The target comes from Pseudomonadota and is annotated as a cation/multidrug efflux pump, though this sequence may be just one domain.

Target sequence: MEILGTHKVTYDLLRTLAIQCHALDLAAYHLFVDSTCHGGLEKTKAAYQELFTASLLNLAIGLRTKFYQGVDHASTVAYVSNCGFLYKYRNNADLLTNFSIKDVCDKIIHADSVSRYLENGVKIPTTTFRGAEQEGKRSWELSMSVSLFSEGVLNWIDGVESANT

The starting design is a 79-residue minibinder: MPFASRFIRLFMAEVRKAWREFLRSGKDGREELRRMFEEVERLYEEIERAGSAATAEEEWRLLRAMNSFLSRAYFLLHS

Structure prediction before any mutation:
């Protein structure tokens, strides 16, 4: 196994992962709603799901690595804009819409499951992460646009690089 | 009539809520935020008119506009 340069995550790698996540999110409608591959659709779905999940998880891990390395970012452009909703189940369900990049990354990394939803007539999917806190007693659900998140990450990277020059 | 997504409807409700909150706050930046809000409303109306005929590009444009509005509104509210 080769290691490319240092073990540090570069901003170029994070850009590549964000672009990949963005593109995969936008492609879902054309791959799975207007299917022309009747005999291979299930294998194409499986390959897509593996690639999408790996790309998104790699992006989330890479972003969290940058946060733990003490990168100080004062830019409000890099703040994760409202890409989705956090639902907390049980008697005190809350709807939250404003998240930091780190908050989203933490949910992606700690999720027990990831699912995708395309409503009738909708071309941009919603991606839902589910998990639990406090030994499974407090379940949560994050529904978001991966495209919006990925664009927010790209804006954050641009802001960070600008501040470092 | 038909609107493409519960997600988009929930998002638009948050946009309208943030706009009302901003107006009550008296914070600076009203003209800029008003222009952004009007753009979101225009795009939302276009999606409603198009219904199932709305393209992925049109849906994406609306999602980006809603996101940009909320980000700017919350930035100004916390300034």
């Amino acid at each position: 196994m080769e290691i490319l340069g240092t073990h540090k995550v570069t901003y170029d790698l994070l850009r590549t992962l964000a672009i990949q996540c963005h593109a995969l999110d936008l492609a879902a409608y054309h791959l799975f709603v207007d299917s022309t591959c009747h005999g291979g659709l299930e294998k194409t779905k499986a390959a897509y799901q593996e690639l999408f999940t790996a790309s998104l998880l790699n992006l989330a891990i890479g972003l969290r690595t940058k946060f733990y390395q003490g990168v100080d970012h004062a830019s409000t452009v890099a703040y994760v804009s409202n890409c989705g909703f956090l639902y907390k189940y049980r008697n005190n369900a809350d709807l939250l819409t404003n998240f930091s990049i780190k908050d989203v990354c933490d949910k992606i990394i700690h999720a027990d499951s990831v699912s995708r939803y395309l409503e009738n007539g909708v071309k941009i999917p919603t991606t839902t992460f589910r998990g639990a806190e406090q030994e499974g007693k407090r379940s949560w659900e994050l529904s978001m646009s991966v495209s919006l998140f990925s664009e927010g990450v790209l804006n954050w990277i641009d802001g960070v690089e600008s501040a470092n020059t | 009539m038909p609107f493409a997504s519960r997600f988009i409807r929930l998002f638009m409700a948050e946009v309208r809520k943030a706009w009302r909150e901003f107006l009550r706050s008296g914070k600076d930046g009203r003209e800029e935020l008003r222009r952004m809000f009007e753009e979101v409303e225009r795009l939302y109306e276009e999606i409603e008119r198009a219904g199932s005929a709305a393209t992925a590009e049109e849906e994406w444009r609306l999602l980006r506009a809603m996101n940009s509005f909320l980000s700017r509104a919350y930035f100004l509210l916390h300034s």

The site combines a greasy patch around the target's F85, I124 and L148 with polar edges at N82, E151 and the loop containing E119 and K123. The binder faces it mainly with its first and third helices. All complexes here are computer models, and all binding outcomes are predictions drawn from them, not measurements. Each design alters the parent sequence, meaning the best so far.

## Design 1: E59W

The binder's E59, in the third helix, lies against target V122 and K123 and hydrogen-bonds to the backbone of K123 and I124. Is E59W likely to make the binder stickier?

Prediction: No, likely about the same. Tryptophan keeps the V122 contact and bonds instead to the backbone of target G121, while binder E14 and Y74 pick up target T97 and N98. These gains may offset the losses. The parent sequence stays.

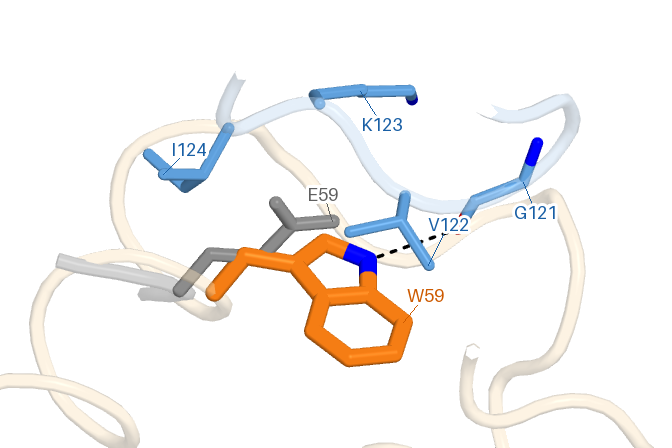
E59W beside target G121 to I124, with the old side chain gray, the new one orange and target residues blue. Each close-up shows one of several predicted models, with close polar atoms joined by dashes; the text counts only contacts that most of the models share.

## Design 2: A4L

The binder's A4, in the opening loop, has no lasting contact with the target. What is the computed verdict on A4L?

Prediction: Neutral. Leucine finds no steady partner either, so its greasy surface probably goes unused. Binder R6 loses its backbone hydrogen bond to target E119 at no evident cost. The change is dropped.

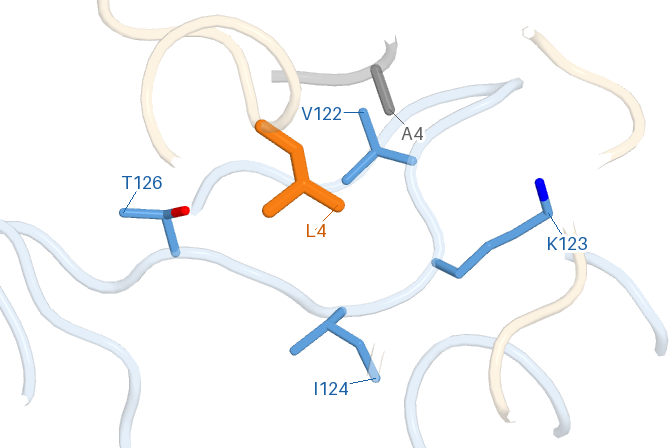
A4L near target V122, K123, I124 and T126, with the old binder overlaid on the new pose.

## Design 3: L63F

The binder's L63, in the third helix, nestles against target I124 and L148. Is the L63F variant expected to bind more tightly than the parent sequence?

Prediction: No, less tightly. Phenylalanine keeps both partners and reaches target S145, but the bond from binder R6 to target E119 disappears. The rigid ring may fit this space less well than leucine, which stays.

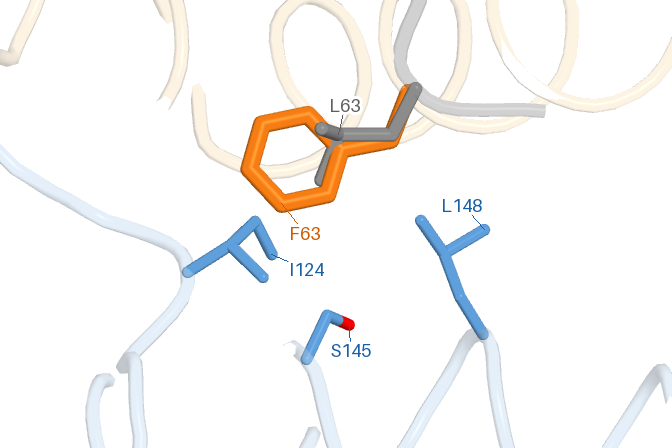
L63F with target I124, S145 and L148.

## Design 4: R6Y

The binder's R6, in the first helix, bonds to target E119 through its own backbone. Does R6Y give a better, worse or equivalent modeled binder?

Prediction: Equivalent. Tyrosine makes no persistent contact, while binder Y74 gains one with target N98. Arginine seems to contribute little, and the parent sequence is unchanged.

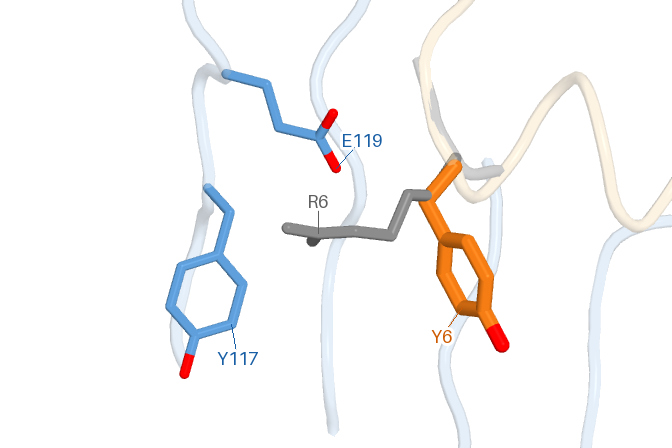
R6Y near target Y117 and E119.

## Design 5: R6D

R6D reverses the charge of the same binder residue, whose backbone bonds to target E119. Is it likely to make the binder stickier?

Prediction: No, likely unchanged. Aspartate sits near the similarly charged E119 without a clear penalty, perhaps because water screens the repulsion. R6 stays.

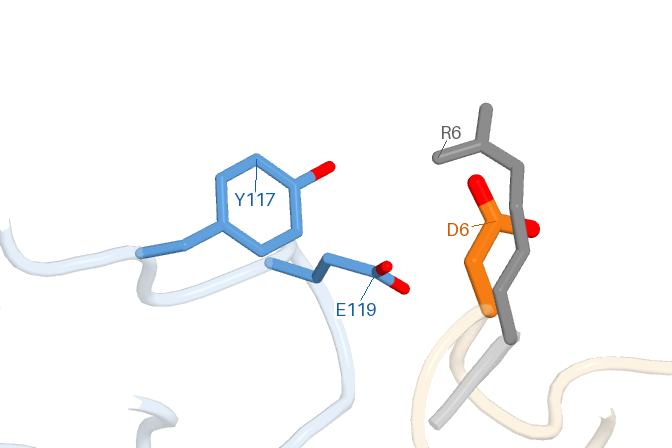
R6D near target Y117 and E119.

## Design 6: S5Y and L70N

The binder's S5, in the opening loop, touches target E119 and V122, and L70, in the third helix, rests against target N82. What is the computed verdict on S5Y with L70N?

Prediction: Strongly detrimental. The model cannot place the binder reliably, so new contacts are unknown. Tyrosine may crowd the target loop, or asparagine may sacrifice useful nonpolar surface. Their effects cannot be separated, and both are discarded.

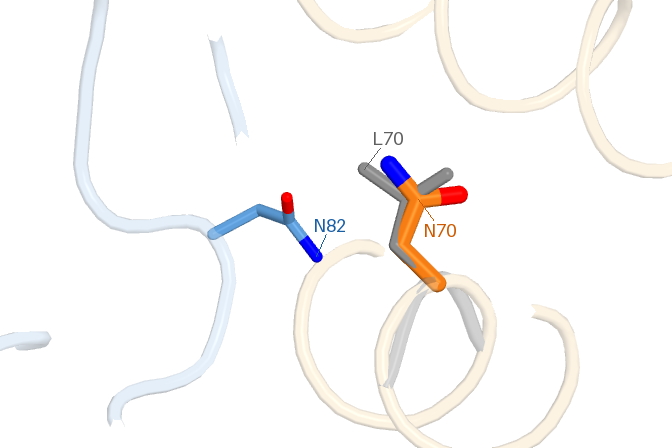
L70N near target N82, with the variant overlaid on the earlier pose.

## Design 7: N67I

The binder's N67, in the third helix, hydrogen-bonds to the backbone of target N82 and touches L148. Is N67I expected to bind more tightly than the parent sequence?

Prediction: No, far less tightly. No dependable binding arrangement emerges. Isoleucine might suit L148, but its side chain cannot hydrogen-bond, probably leaving the target backbone without a partner. N67 stays.

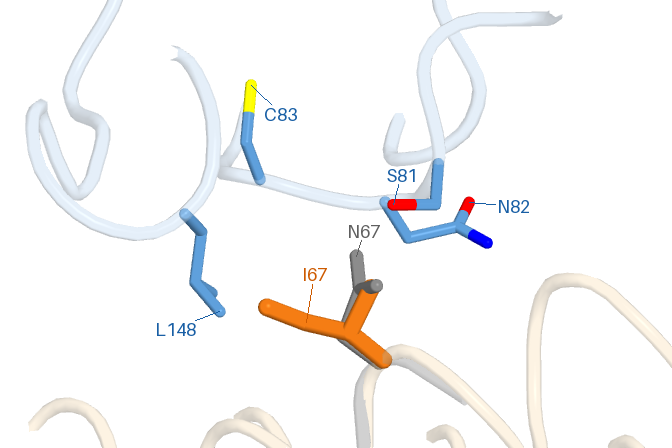
N67I among target S81, N82, C83 and L148, with the variant overlaid on the earlier pose.

## Design 8: L63W

L63W puts the largest side chain where the binder's leucine meets target I124 and L148. Is the modeled binder better, worse or equivalent?

Prediction: A much worse binder. Its placement becomes uncertain. Together with L63F, this suggests limited room, with the larger ring costing more. Leucine is kept.

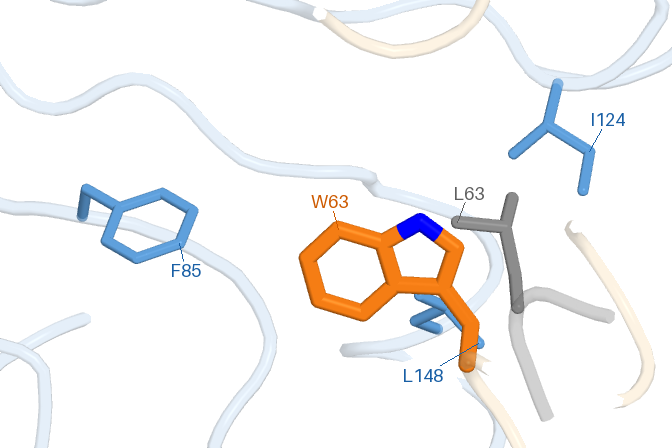
L63W with target F85, I124 and L148.

## Design 9: E59I

E59I replaces the binder glutamate that touches target V122 and K123 and bonds to the K123 and I124 backbone. Is it likely to make the binder stickier?

Prediction: No, likely much less sticky. The model settles on no trustworthy complex. Glutamate and tryptophan both have side chains that can reach out and hydrogen-bond to this loop. Isoleucine does not, which may explain the difference. E59 stays.

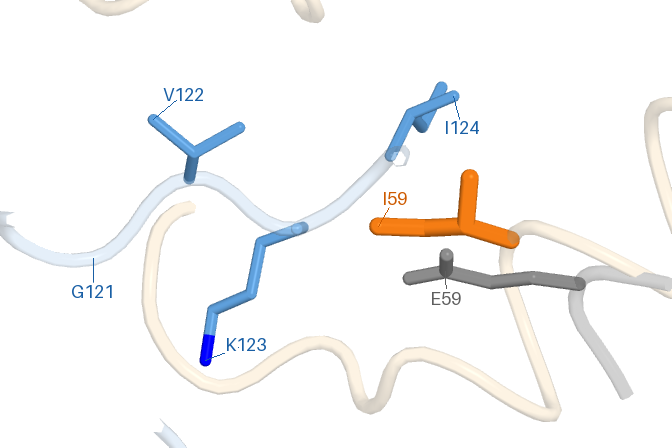
E59I beside target G121, V122, K123 and I124.

## Design 10: F3G and F7L

The binder's F3, in the opening loop, has no steady partner, while F7, in the first helix, lies against target G84, F85, T126 and M144. What is the computed verdict on F3G with F7L?

Prediction: Strongly beneficial. G3 just grazes target V122, and L7 trades G84 for S145 while keeping its other partners. Binder F11 gains target C83, and E59 now also leans on target I124. Leucine may let the helix seat better, or glycine may relieve the loop of an idle ring. Neither can be credited alone, and both enter the parent sequence.

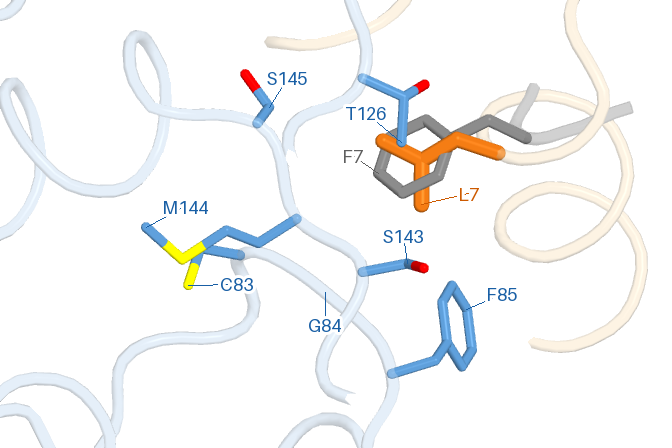
F7L among target C83 to F85, T126 and S143 to S145.

## Design 11: G51A and L63M

The binder's G51, in the loop before the third helix, brushes target G121, and L63 contacts target I124 and L148. Is the variant with G51A and L63M expected to bind more tightly than the new parent sequence?

Prediction: No, far less tightly. Its position on the target is unresolved. The loop may need glycine's flexibility, or methionine may fill leucine's space poorly. Either could be responsible, and neither is kept.

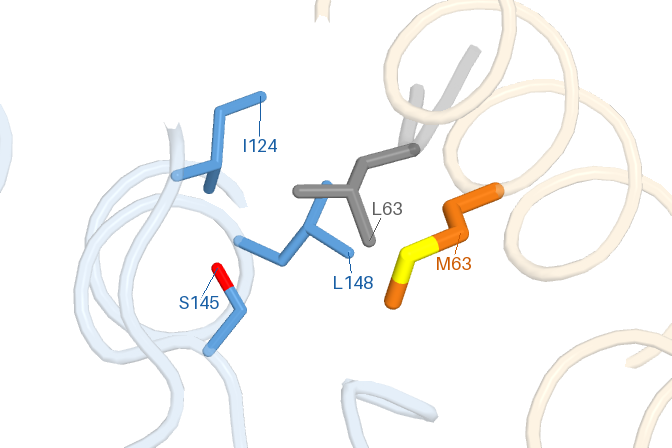
L63M with target I124, S145 and L148.

## Design 12: R6Q and L7A

The binder's R6 bonds through its backbone to target E119, and L7 contacts target F85, T126, M144 and S145. Do R6Q and L7A give a better, worse or equivalent modeled binder?

Prediction: A much worse binder. No convincing complex forms in the model. Since position 6 tolerates tyrosine and aspartate, suspicion falls on alanine leaving a hollow at position 7, though that change is not tested alone. Both are dropped.

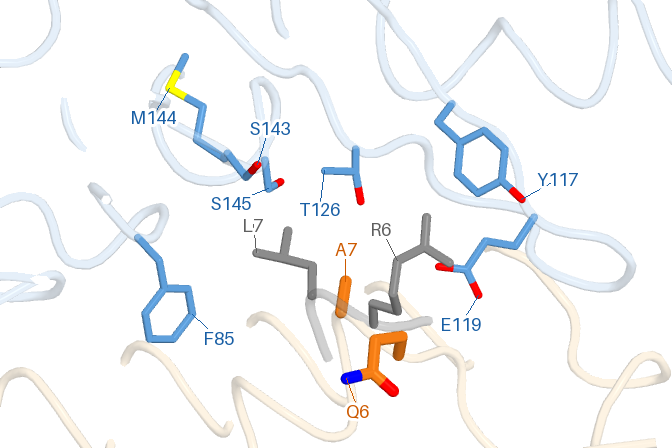
L7A and R6Q near target F85, E119, T126 and M144, with the variant overlaid on the earlier pose.

## Design 13: R6K and L70E

R6K keeps the positive charge of the binder residue bonded to target E119, and L70E puts an acid where leucine meets target N82. Is the pair likely to make the binder stickier?

Prediction: No, likely much less sticky. The binder again lacks a reliable placement. Both designs that make position 70 polar fare badly, hinting that it prefers a nonpolar residue, but each carries a second change. The parent sequence stands.

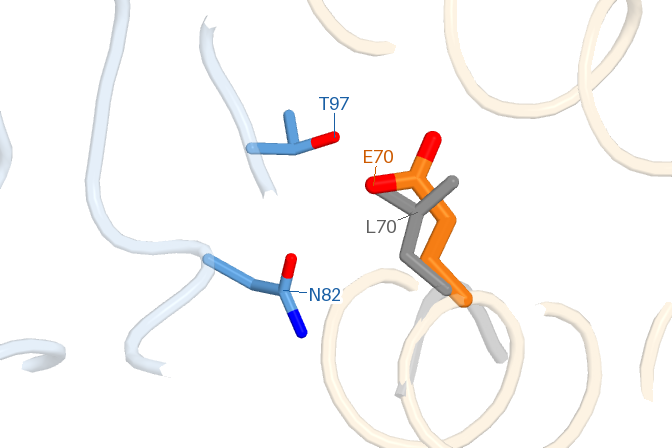
L70E near target N82 and T97, with the variant overlaid on the earlier pose.

## Design 14: L7F and E14R

The binder's L7 touches target F85, T126, M144 and S145, and E14, further along the first helix, touches target F85 and T97. What is the computed verdict on L7F with E14R?

Prediction: Strongly detrimental. F7 recovers its original contacts. R14 keeps F85 but leaves T97, bonding to the backbone of target S81 and G84. Target I124 gains binder W60 and loses E59. The result fits a preference for leucine at position 7, but arginine could also be responsible, despite its new bonds. Neither change is kept.

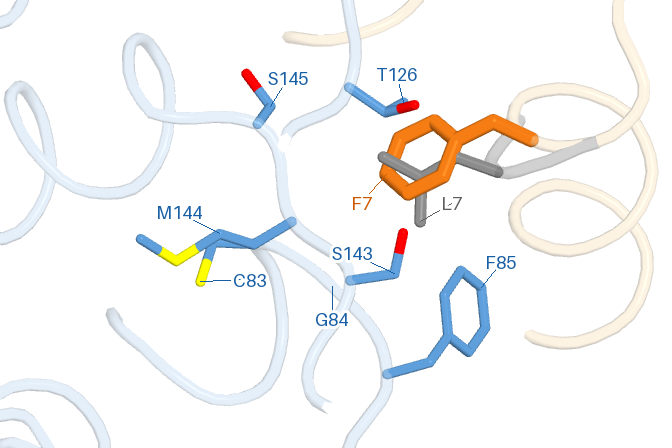
L7F among target C83 to F85, T126 and S143 to S145.

## Design 15: A56V

The binder's A56, near the start of the third helix, touches target K123. Is A56V expected to bind more tightly than the parent sequence?

Prediction: Yes, more tightly. Valine keeps K123 and also reaches target Y29, H30 and I124. Its extra methyl groups probably fill space that alanine leaves open. The change is adopted.

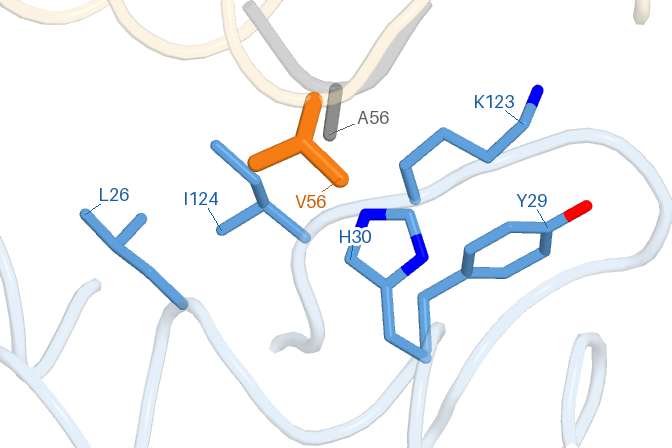
A56V among target L26, Y29, H30, K123 and I124.

## What the target wants

The best design carries F3G, F7L and A56V, and is predicted to bind far better than the starting one.

Final sequence: MPGASRLIRLFMAEVRKAWREFLRSGKDGREELRRMFEEVERLYEEIERAGSAATVEEEWRLLRAMNSFLSRAYFLLHS

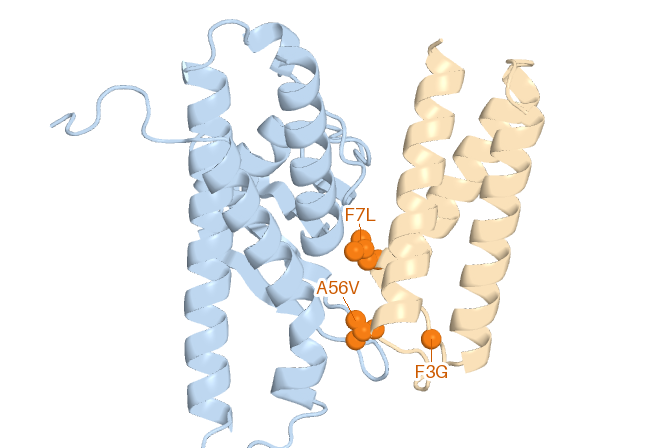
The final complex, with the target pale blue, the binder pale orange and the changed side chains as orange spheres.

The predictions favor nonpolar side chains of moderate size: leucine at binder position 63 against target I124 and L148, and valine at 56 toward target Y29 and H30. They also favor leucine at binder position 7 against target F85 and M144, although that evidence comes from paired changes, including the gain shared with G3.

At the polar edges, they favor side chains that can bond to the target's backbone: binder N67 beside target S81 and N82, and binder E59 beside target K123 and I124. The modeled interface also rests on binder F11 against target F85 and L148, W60 against target H22 and L148, and a salt bridge from R64 to target E151, none of which is varied here.

Binder positions 4 and 6 tolerate the single changes tried but gain nothing. The predictions argue against aromatic rings at binder position 63 and isoleucine at 59 or 67 and, less certainly, against alanine at 7 or a polar residue at 70.